Biochemist: What is the target?

Structural biologist: Large ribosomal subunit protein bL25 from Acetoanaerobium, or possibly one domain of it. The site is mostly a surface of strands, bordered by loops and a short helix.

Biochemist: The target's sequence is MKLMKRDEKAGALRKQDMIPGVVYGHGIDAISVKVPRKEFVKSYEKFRQTKTFNCEIDQSPHQVYIKDVQRDVLNPEKITHFDLLKVSASDKIHTRLPIVLLGRENIERQGLIVQQSLNDIDVKYQVGKGLESIEVDIADFKDGDTLKVSDVKVPDYVDVLEDMDMLVASIAHPRVEAEPVEGEAAEVPLVE

The starting design, a 64-residue minibinder, is GDDDYYLYRFFILKFQDRYYEEYGEALSDEEADEAMERMSDRELRRLLGDFSLREYKEFKREQQ

Computed backbone of the complex, before any changes:
Amino acid sequence: MKLMKRDEKAGALRKQDMIPGVVYGHGIDAISVKVPRKEFVKSYEKFRQTKTFNCEIDQSPHQVYIKDVQRDVLNPEKITHFDLLKVSASDKIHTRLPIVLLGRENIERQGLIVQQSLNDIDVKYQVGKGLESIEVDIADFKDGDTLKVSDVKVPDYVDVLEDMDMLVASIAHPRVEAEPVEGEAAEVPLVE
Amino acid sequence: GDDDYYLYRFFILKFQDRYYEEYGEALSDEEADEAMERMSDRELRRLLGDFSLREYKEFKREQQ
């Protein structure tokens, strides 16, 4: 990804189909940059916020990762601003990894519900590891089973920064809702 | 120490960008710094995002 230094205000770049960003981190002062939207989206799809890549600033290569993005309120798929954190080989990536539950389909075939309350975990790991997600096989889980952060198996090089007692997922039986009666609907506290 | 300056510059530059996008006003460095000090955590989170807000709060704590 080739970054251009900028003096323009962030809003002015929108008309040029450019995304404004800031690069900061090890060994550099913070730099206001811009990049064509198509080029940024290509990098974001490939690296997300979980992998490092090389970018070019003034023909000099820098190893970075996408630390954070901001999105349009009305169109959340549209990224409007980005942060790139410059790292060295001795640094760690600090990000949130998605938790992917494998075997969800097997549970749902039994008429059970998988309730996932934590969709990602806060982690640190070495630069250069190509980690995209944490996968957990739940195919053999039964009604009432729970998965906590402490139960999630991660590679040895991953530091988990989440509370170990935090619930990730639970298996529940569907509640059979009684047909709504007018009195019950009217008793929902809609005032005071 | 001396590395803290690049974090300060990052917060200022990001805040100025986000503020302009939301409100259409270009802030000076001083105006941005004062606004960040006075803004609620909810508004700062909306402008900066969770990661940058957390780092900003830690940075400010260390400046006390």
């Amino acid at each position: 990804m080739k970054l251009m230094k900028r003096d323009e205000k962030a809003g002015a770049l929108r008309k040029q189909d450019m995304i404004p960003g800031v690069v900061y981190g090890h060994g550099i002062d913070a730099i206001s940059v811009k990049v064509p939207r198509k080029e940024f989206v290509k990098s974001y799809e490939k690296f997300r916020q979980t992998k490092t890549f090389n970018c070019e600033i003034d023909q000099s290569p820098h190893q970075v990762y996408i630390k954070d993005v901001q999105r349009d309120v009305l169109n959340p798929e549209k990224i409007t601003h980005f942060d790139l954190l410059k790292v060295s080989a001795s640094d760690k990536i600090h990000t949130r990894l998605p938790i992917v539950l494998l075997g969800r389909e097997n549970i749902e075939r039994q008429g059970l519900i998988v309730q996932q309350s934590l969709n990602d975990i806060d982690v640190k790991y070495q630069v250069g590891k190509g980690l995209e997600s944490i996968e957990v096989d739940i195919a053999d889980f039964k009604d009432g089973d729970t998965l906590k952060v402490s139960d999630v198996k991660v590679p040895d090089y991953v530091d988990v920064l989440e509370d170990m007692d935090m619930l990730v997922a639970s298996i529940a039986h569907p509640r059979v809702e009684a047909e709504p009666v007018e009195g019950e609907a009217a008793e929902v506290p809609l005032v005071e | 120490g001396d590395d803290d300056y690049y974090l300060y510059r990052f917060f200022i530059l990001k805040f100025q960008d986000r503020y302009y996008e939301e409100y259409g006003e270009a802030l000076s460095d001083e105006e941005a710094d004062e606004a960040m000090e006075r803004m609620s955590d909810r508004e700062l989170r909306r402008l900066l995002g969770d990661f940058s807000l957390r780092e900003y709060k830690e940075f400010k704590r260390e400046q006390q």

How does it sit?

Structural biologist: Its first helix makes most of the contacts, with help from the fourth. Every structure and outcome here is computed by a model, not measured.

Biochemist: The first candidate has tyrosine in place of the binder's Arg9, which grazes target Ala30, and arginine in place of Tyr20, which rests on target Lys9 and Gly11. What happens?

Structural biologist: It is far less likely to bind, by the model. Tyr9 still only grazes Ala30, while Arg20 keeps Lys9 but loses Gly11. A positive charge beside that lysine may be unwelcome, though either substitution could be responsible.

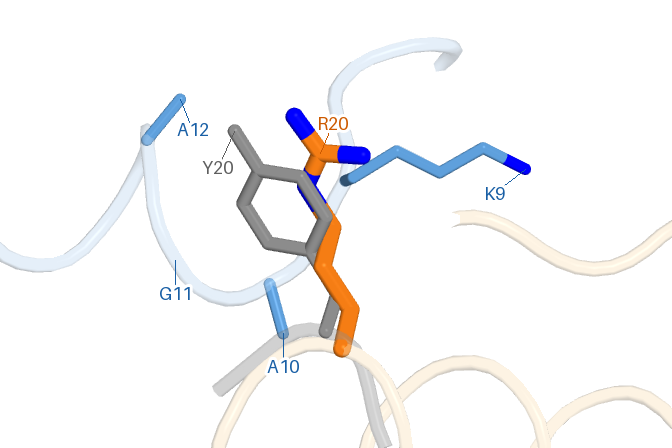
Arginine in place of Tyr20 near target Lys9 and Gly11, with the old side chain gray, the new one orange and target residues blue. Throughout, dashed lines are the polar contacts of just the one model drawn; only those that persist from model to model count as bonds in the text.

Biochemist: And alanine in place of Asp17, with tyrosine in place of Leu48? Asp17 forms a salt bridge to target Arg6, hydrogen-bonds to His81 and touches Ala10; Leu48 skims target Asp68 and Gln70.

Structural biologist: The predicted effect is strongly negative, and the model finds no reliable placement for the binder. Alanine cannot make aspartate's polar bonds, a plausible cause, but Tyr48 may contribute.

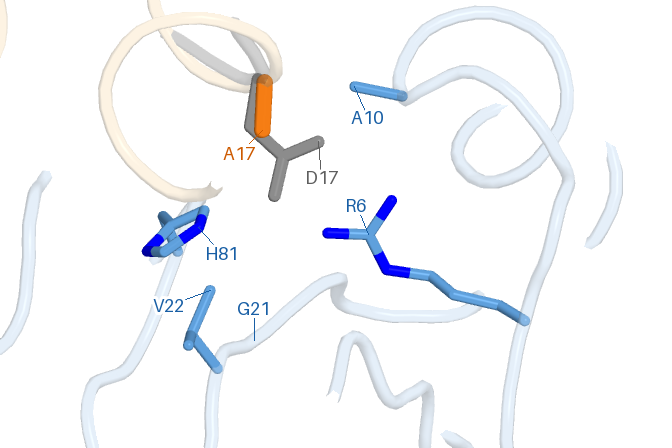
Alanine in place of Asp17, with target Arg6, Ala10 and His81.

Biochemist: What about tyrosine in place of Glu21, which hydrogen-bonds to target Thr80?

Structural biologist: That is predicted to boost binding, making this the best design so far. Tyr21 lies against Thr80 and hydrogen-bonds to target Asp72. Its ring probably supplies packing while its hydroxyl suits an acid that glutamate would repel.

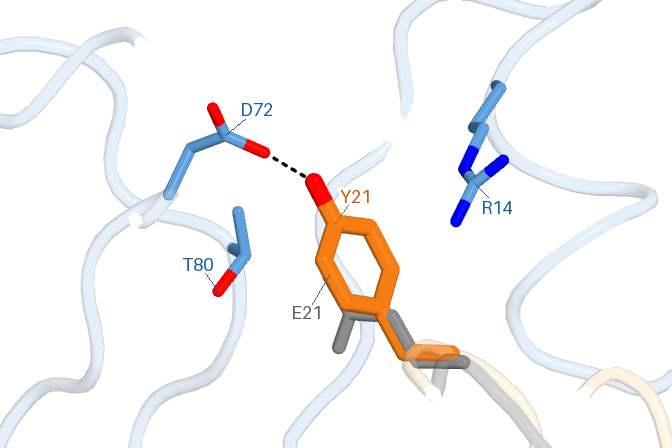
Tyrosine in place of Glu21, with target Arg14, Asp72 and Thr80.

Biochemist: Keeping Tyr21, suppose we put glutamate in place of Asp17, the partner of target Arg6 and His81.

Structural biologist: The model expects sharply diminished binding. Glu17 retains both bonds and adds one to target Ser32, but the binder's Lys14 leaves His81 and Tyr21 loses its bond to Asp72. The extra carbon seems to disturb the neighbors' fit despite the unchanged charge.

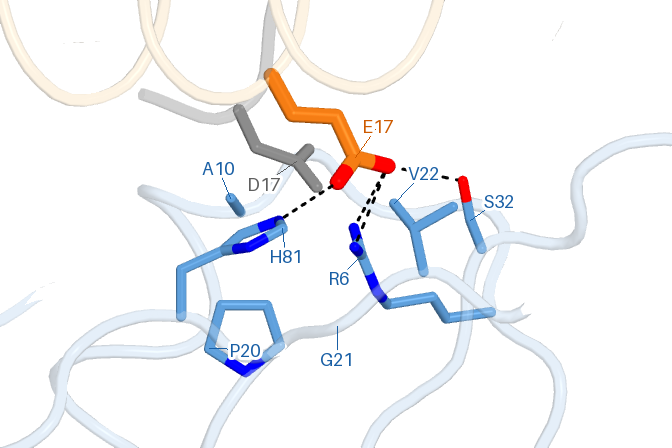
Glutamate in place of Asp17, with target Arg6, Ser32 and His81.

Biochemist: Methionine in place of Phe10? That ring sits against target Val22, Tyr24 and Asp83.

Structural biologist: Binding becomes much less likely, by the model. Met10 reaches Val22 and Tyr24 but not Asp83, and the binder's Phe51 loses target Thr95. A flexible chain presumably fills this patch less well than a flat ring.

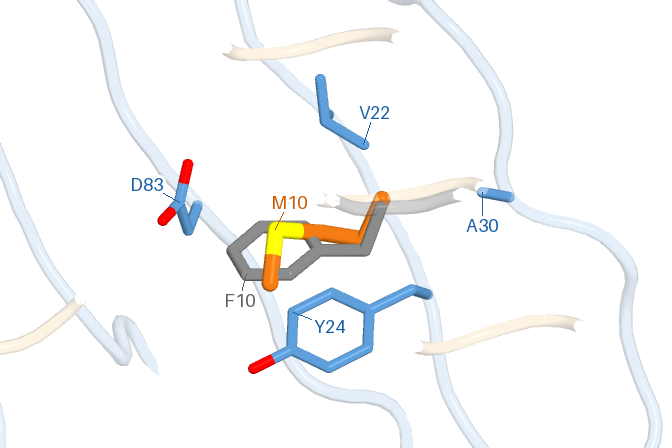
Methionine in place of Phe10, with target Val22, Tyr24 and Asp83.

Biochemist: Take glutamate in place of both Tyr20, now touching target Gly11, and Ala26, a loop residue just brushing target Lys9.

Structural biologist: The predicted effect is positive, and this becomes the best design so far. Both glutamates contact Lys9, and Glu20 also hydrogen-bonds to the backbone of target Ala10 and Gly11. Negative charge likely suits the lysine and the start of that target helix, though neither substitution can take sole credit.

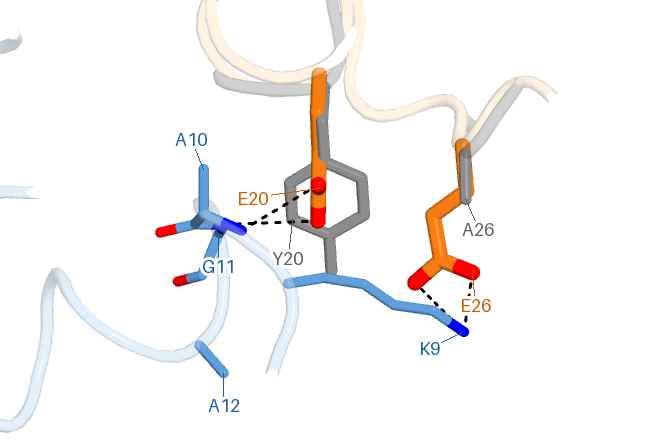
Glutamate in place of Tyr20 and Ala26, with target Lys9, Ala10 and Gly11.

Biochemist: With those carried forward, consider valine in place of Glu22 and serine in place of Phe51. Glu22 grazes target Val73; Phe51 lies across target Asp68, His94, Thr95 and Arg96.

Structural biologist: Predicted binding is about unchanged, so neither is kept. Val22 has no lasting contact, Ser51 only skims target Lys67 and Asp68, and the binder's Arg54 loses its salt bridge to target Asp122. Arg54 also moves away from the like-charged target Arg96, which may compensate.

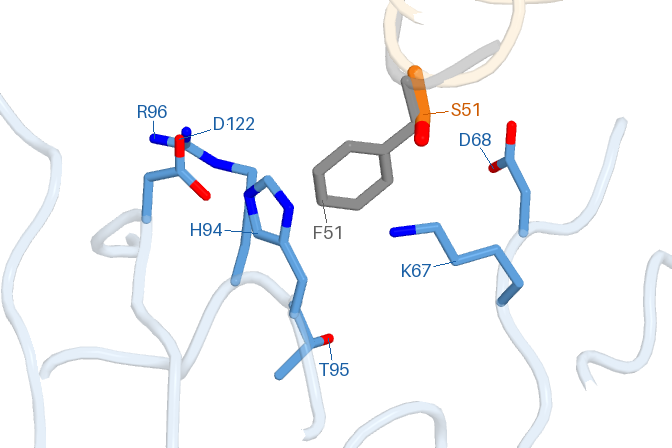
Serine in place of Phe51, with target Asp68, His94, Thr95 and Arg96.

Biochemist: How about aspartate in place of Glu55, which forms a salt bridge to target Lys67, and arginine in place of Glu62, which has no regular partner?

Structural biologist: The predicted effect is neutral. The shorter Asp55 hardly reaches Lys67, and Arg62 finds no partner either. That salt bridge apparently adds little.

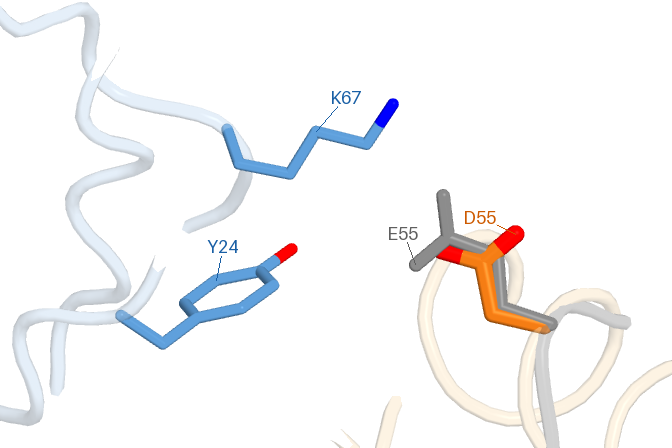
Aspartate in place of Glu55, with target Tyr24 and Lys67.

Biochemist: And serine in place of Glu20, which touches target Lys9 and bonds to the Ala10 and Gly11 backbone?

Structural biologist: It is about as likely to bind, by the model. Ser20 keeps both backbone bonds, and the binder's Gln16 picks up Lys9. A charge at position 20 seems unnecessary.

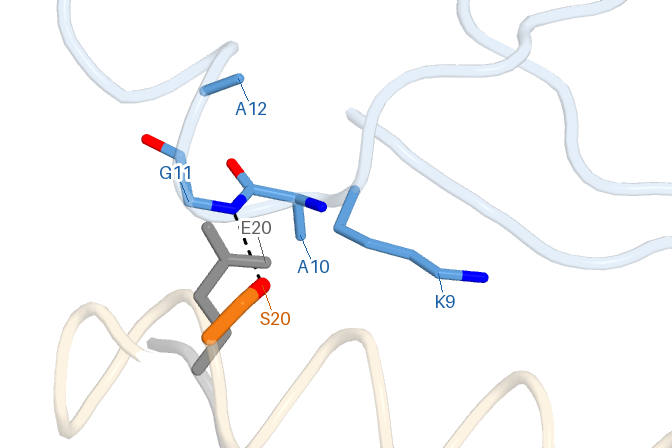
Serine in place of Glu20, with target Lys9, Ala10 and Gly11.

Biochemist: Now leucine in place of Tyr8, which has no stable target contact, plus aspartate in place of Glu55, the partner of target Lys67.

Structural biologist: The prediction hardly moves. Neither new residue holds a contact, and the binder's Lys14 loses its salt bridge to target Asp68, suggesting that this bridge is dispensable too.

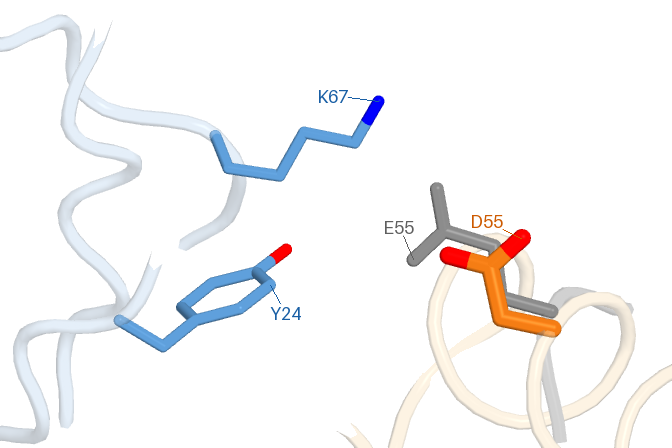
Aspartate in place of Glu55, shown beside target Tyr24 and Lys67.

Biochemist: What if tyrosine returns in place of Glu20, with serine in place of Phe51? The old residues meet the target around Lys9 and Thr95, respectively.

Structural biologist: Predicted binding stays level. Tyr20 touches target Ala10 without the backbone bonds, and Ser51 makes only glancing contacts. Those bonds look optional, and Glu26, still present, may account for some of the earlier gain.

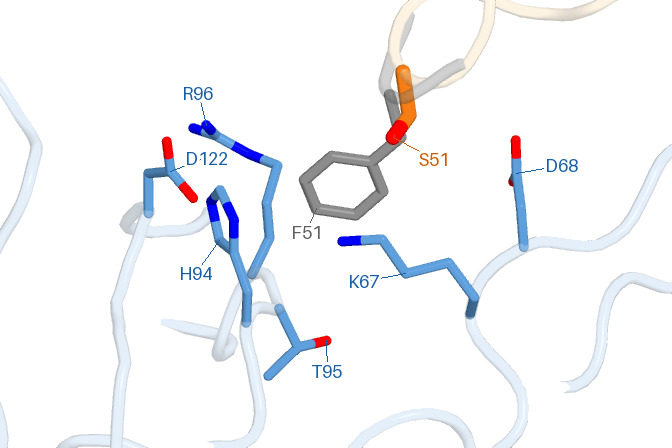
Serine in place of Phe51, near target Lys67, Asp68 and Thr95.

Biochemist: And serine in place of Phe51 alone, the ring lying on target Asp68, His94, Thr95 and Arg96?

Structural biologist: Again the predicted effect is neutral. Ser51 only brushes target Lys67 and Asp68, and the binder's Arg54 parts from both Asp122 and Arg96. For all its contacts, the ring appears to offer little net benefit.

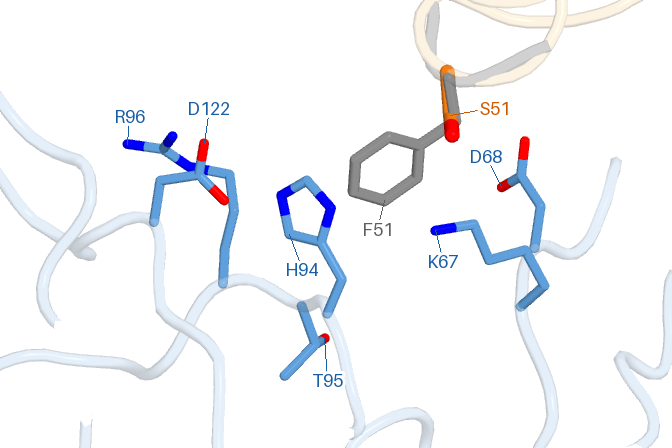
Serine in place of Phe51, with target Asp68, Arg96 and Asp122.

Biochemist: Consider tryptophan in place of Asp17 and glutamine in place of Tyr21. Asp17 bonds to target Arg6 and His81; Tyr21 contacts target Arg14, Thr80 and Asp72.

Structural biologist: The pair is predicted to diminish binding greatly. Trp17 spreads across the target's Arg6, Lys9, Ala10, Leu13, Pro20 and His81 but makes neither polar bond, while Gln21 scarcely reaches Ala10 and Thr80. Bulk probably cannot replace the lost interactions, though the two effects cannot be separated.

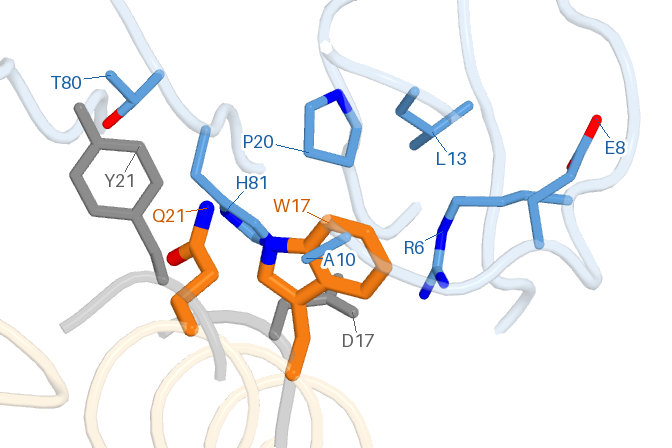
Tryptophan in place of Asp17 and glutamine in place of Tyr21, with target Arg6, Thr80 and His81.

Biochemist: Valine in place of Glu22 by itself? The glutamate is at the fringe of target Val73.

Structural biologist: Binding is neither more nor less likely, by the model. Val22 makes no persistent contact, so the position looks peripheral.

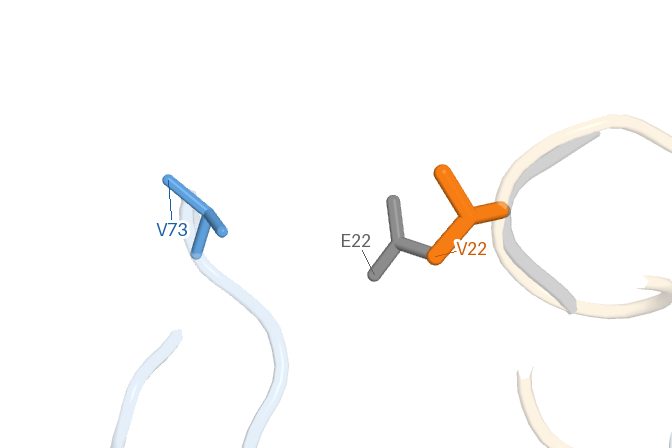
Valine in place of Glu22, with target Val73.

Biochemist: And isoleucine in place of Lys14, with leucine in place of Arg18? Lys14 forms salt bridges to target Asp68 and Asp83, and both residues lean on target Gln70 and His81.

Structural biologist: The predicted effect is heavily negative. Ile14 contacts target Val22 and His81, and Leu18 keeps Gln70 and His81, but both salt bridges vanish. Leaving those acids without the lysine is a likely cause, although Leu18 may share responsibility.

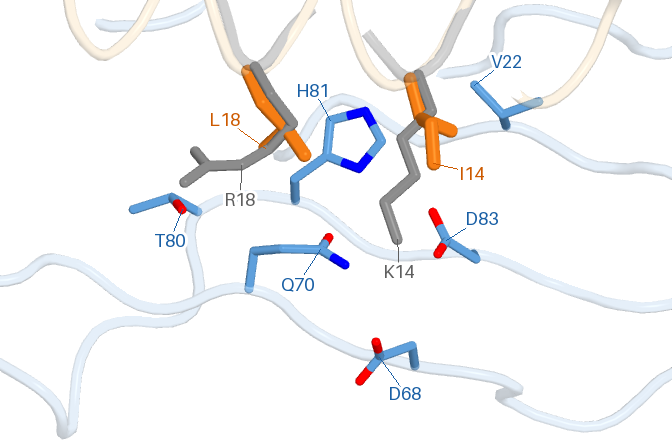
Isoleucine in place of Lys14 and leucine in place of Arg18, with target Asp68, Gln70, His81 and Asp83.

Biochemist: Which design is best overall?

Structural biologist: The one carrying Glu20, Tyr21 and Glu26. By the model, it is far more likely to bind than the starting design, and its interface is confidently predicted. Its sequence is GDDDYYLYRFFILKFQDRYEYEYGEELSDEEADEAMERMSDRELRRLLGDFSLREYKEFKREQQ

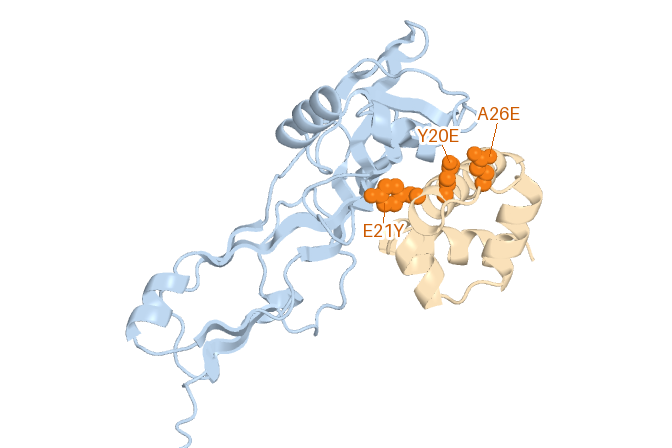
The final complex, with the target pale blue, the binder pale orange and side chains that differ from the start as orange spheres.

Biochemist: So what does this target want from a binder?

Structural biologist: The predictions favor an interface carried by the first helix: phenylalanine at 10 against target Val22 and Tyr24, a short acid at 17 between target Arg6 and His81, and tyrosine at 21 reaching target Thr80 and Asp72. They also favor keeping the basic pair Lys14 and Arg18 near target Asp83 and His81, and placing glutamates at 20 and 26 beside target Lys9, although 20 then accepts serine or tyrosine. Positions 8, 22, 51, 55 and 62 tolerate the substitutions tried.

They argue against methionine at 10, a longer acid at 17, and aliphatic residues at 14 and 18 together. Alanine or tryptophan at 17 and arginine at 20 are also suspect, though each appears only alongside another substitution.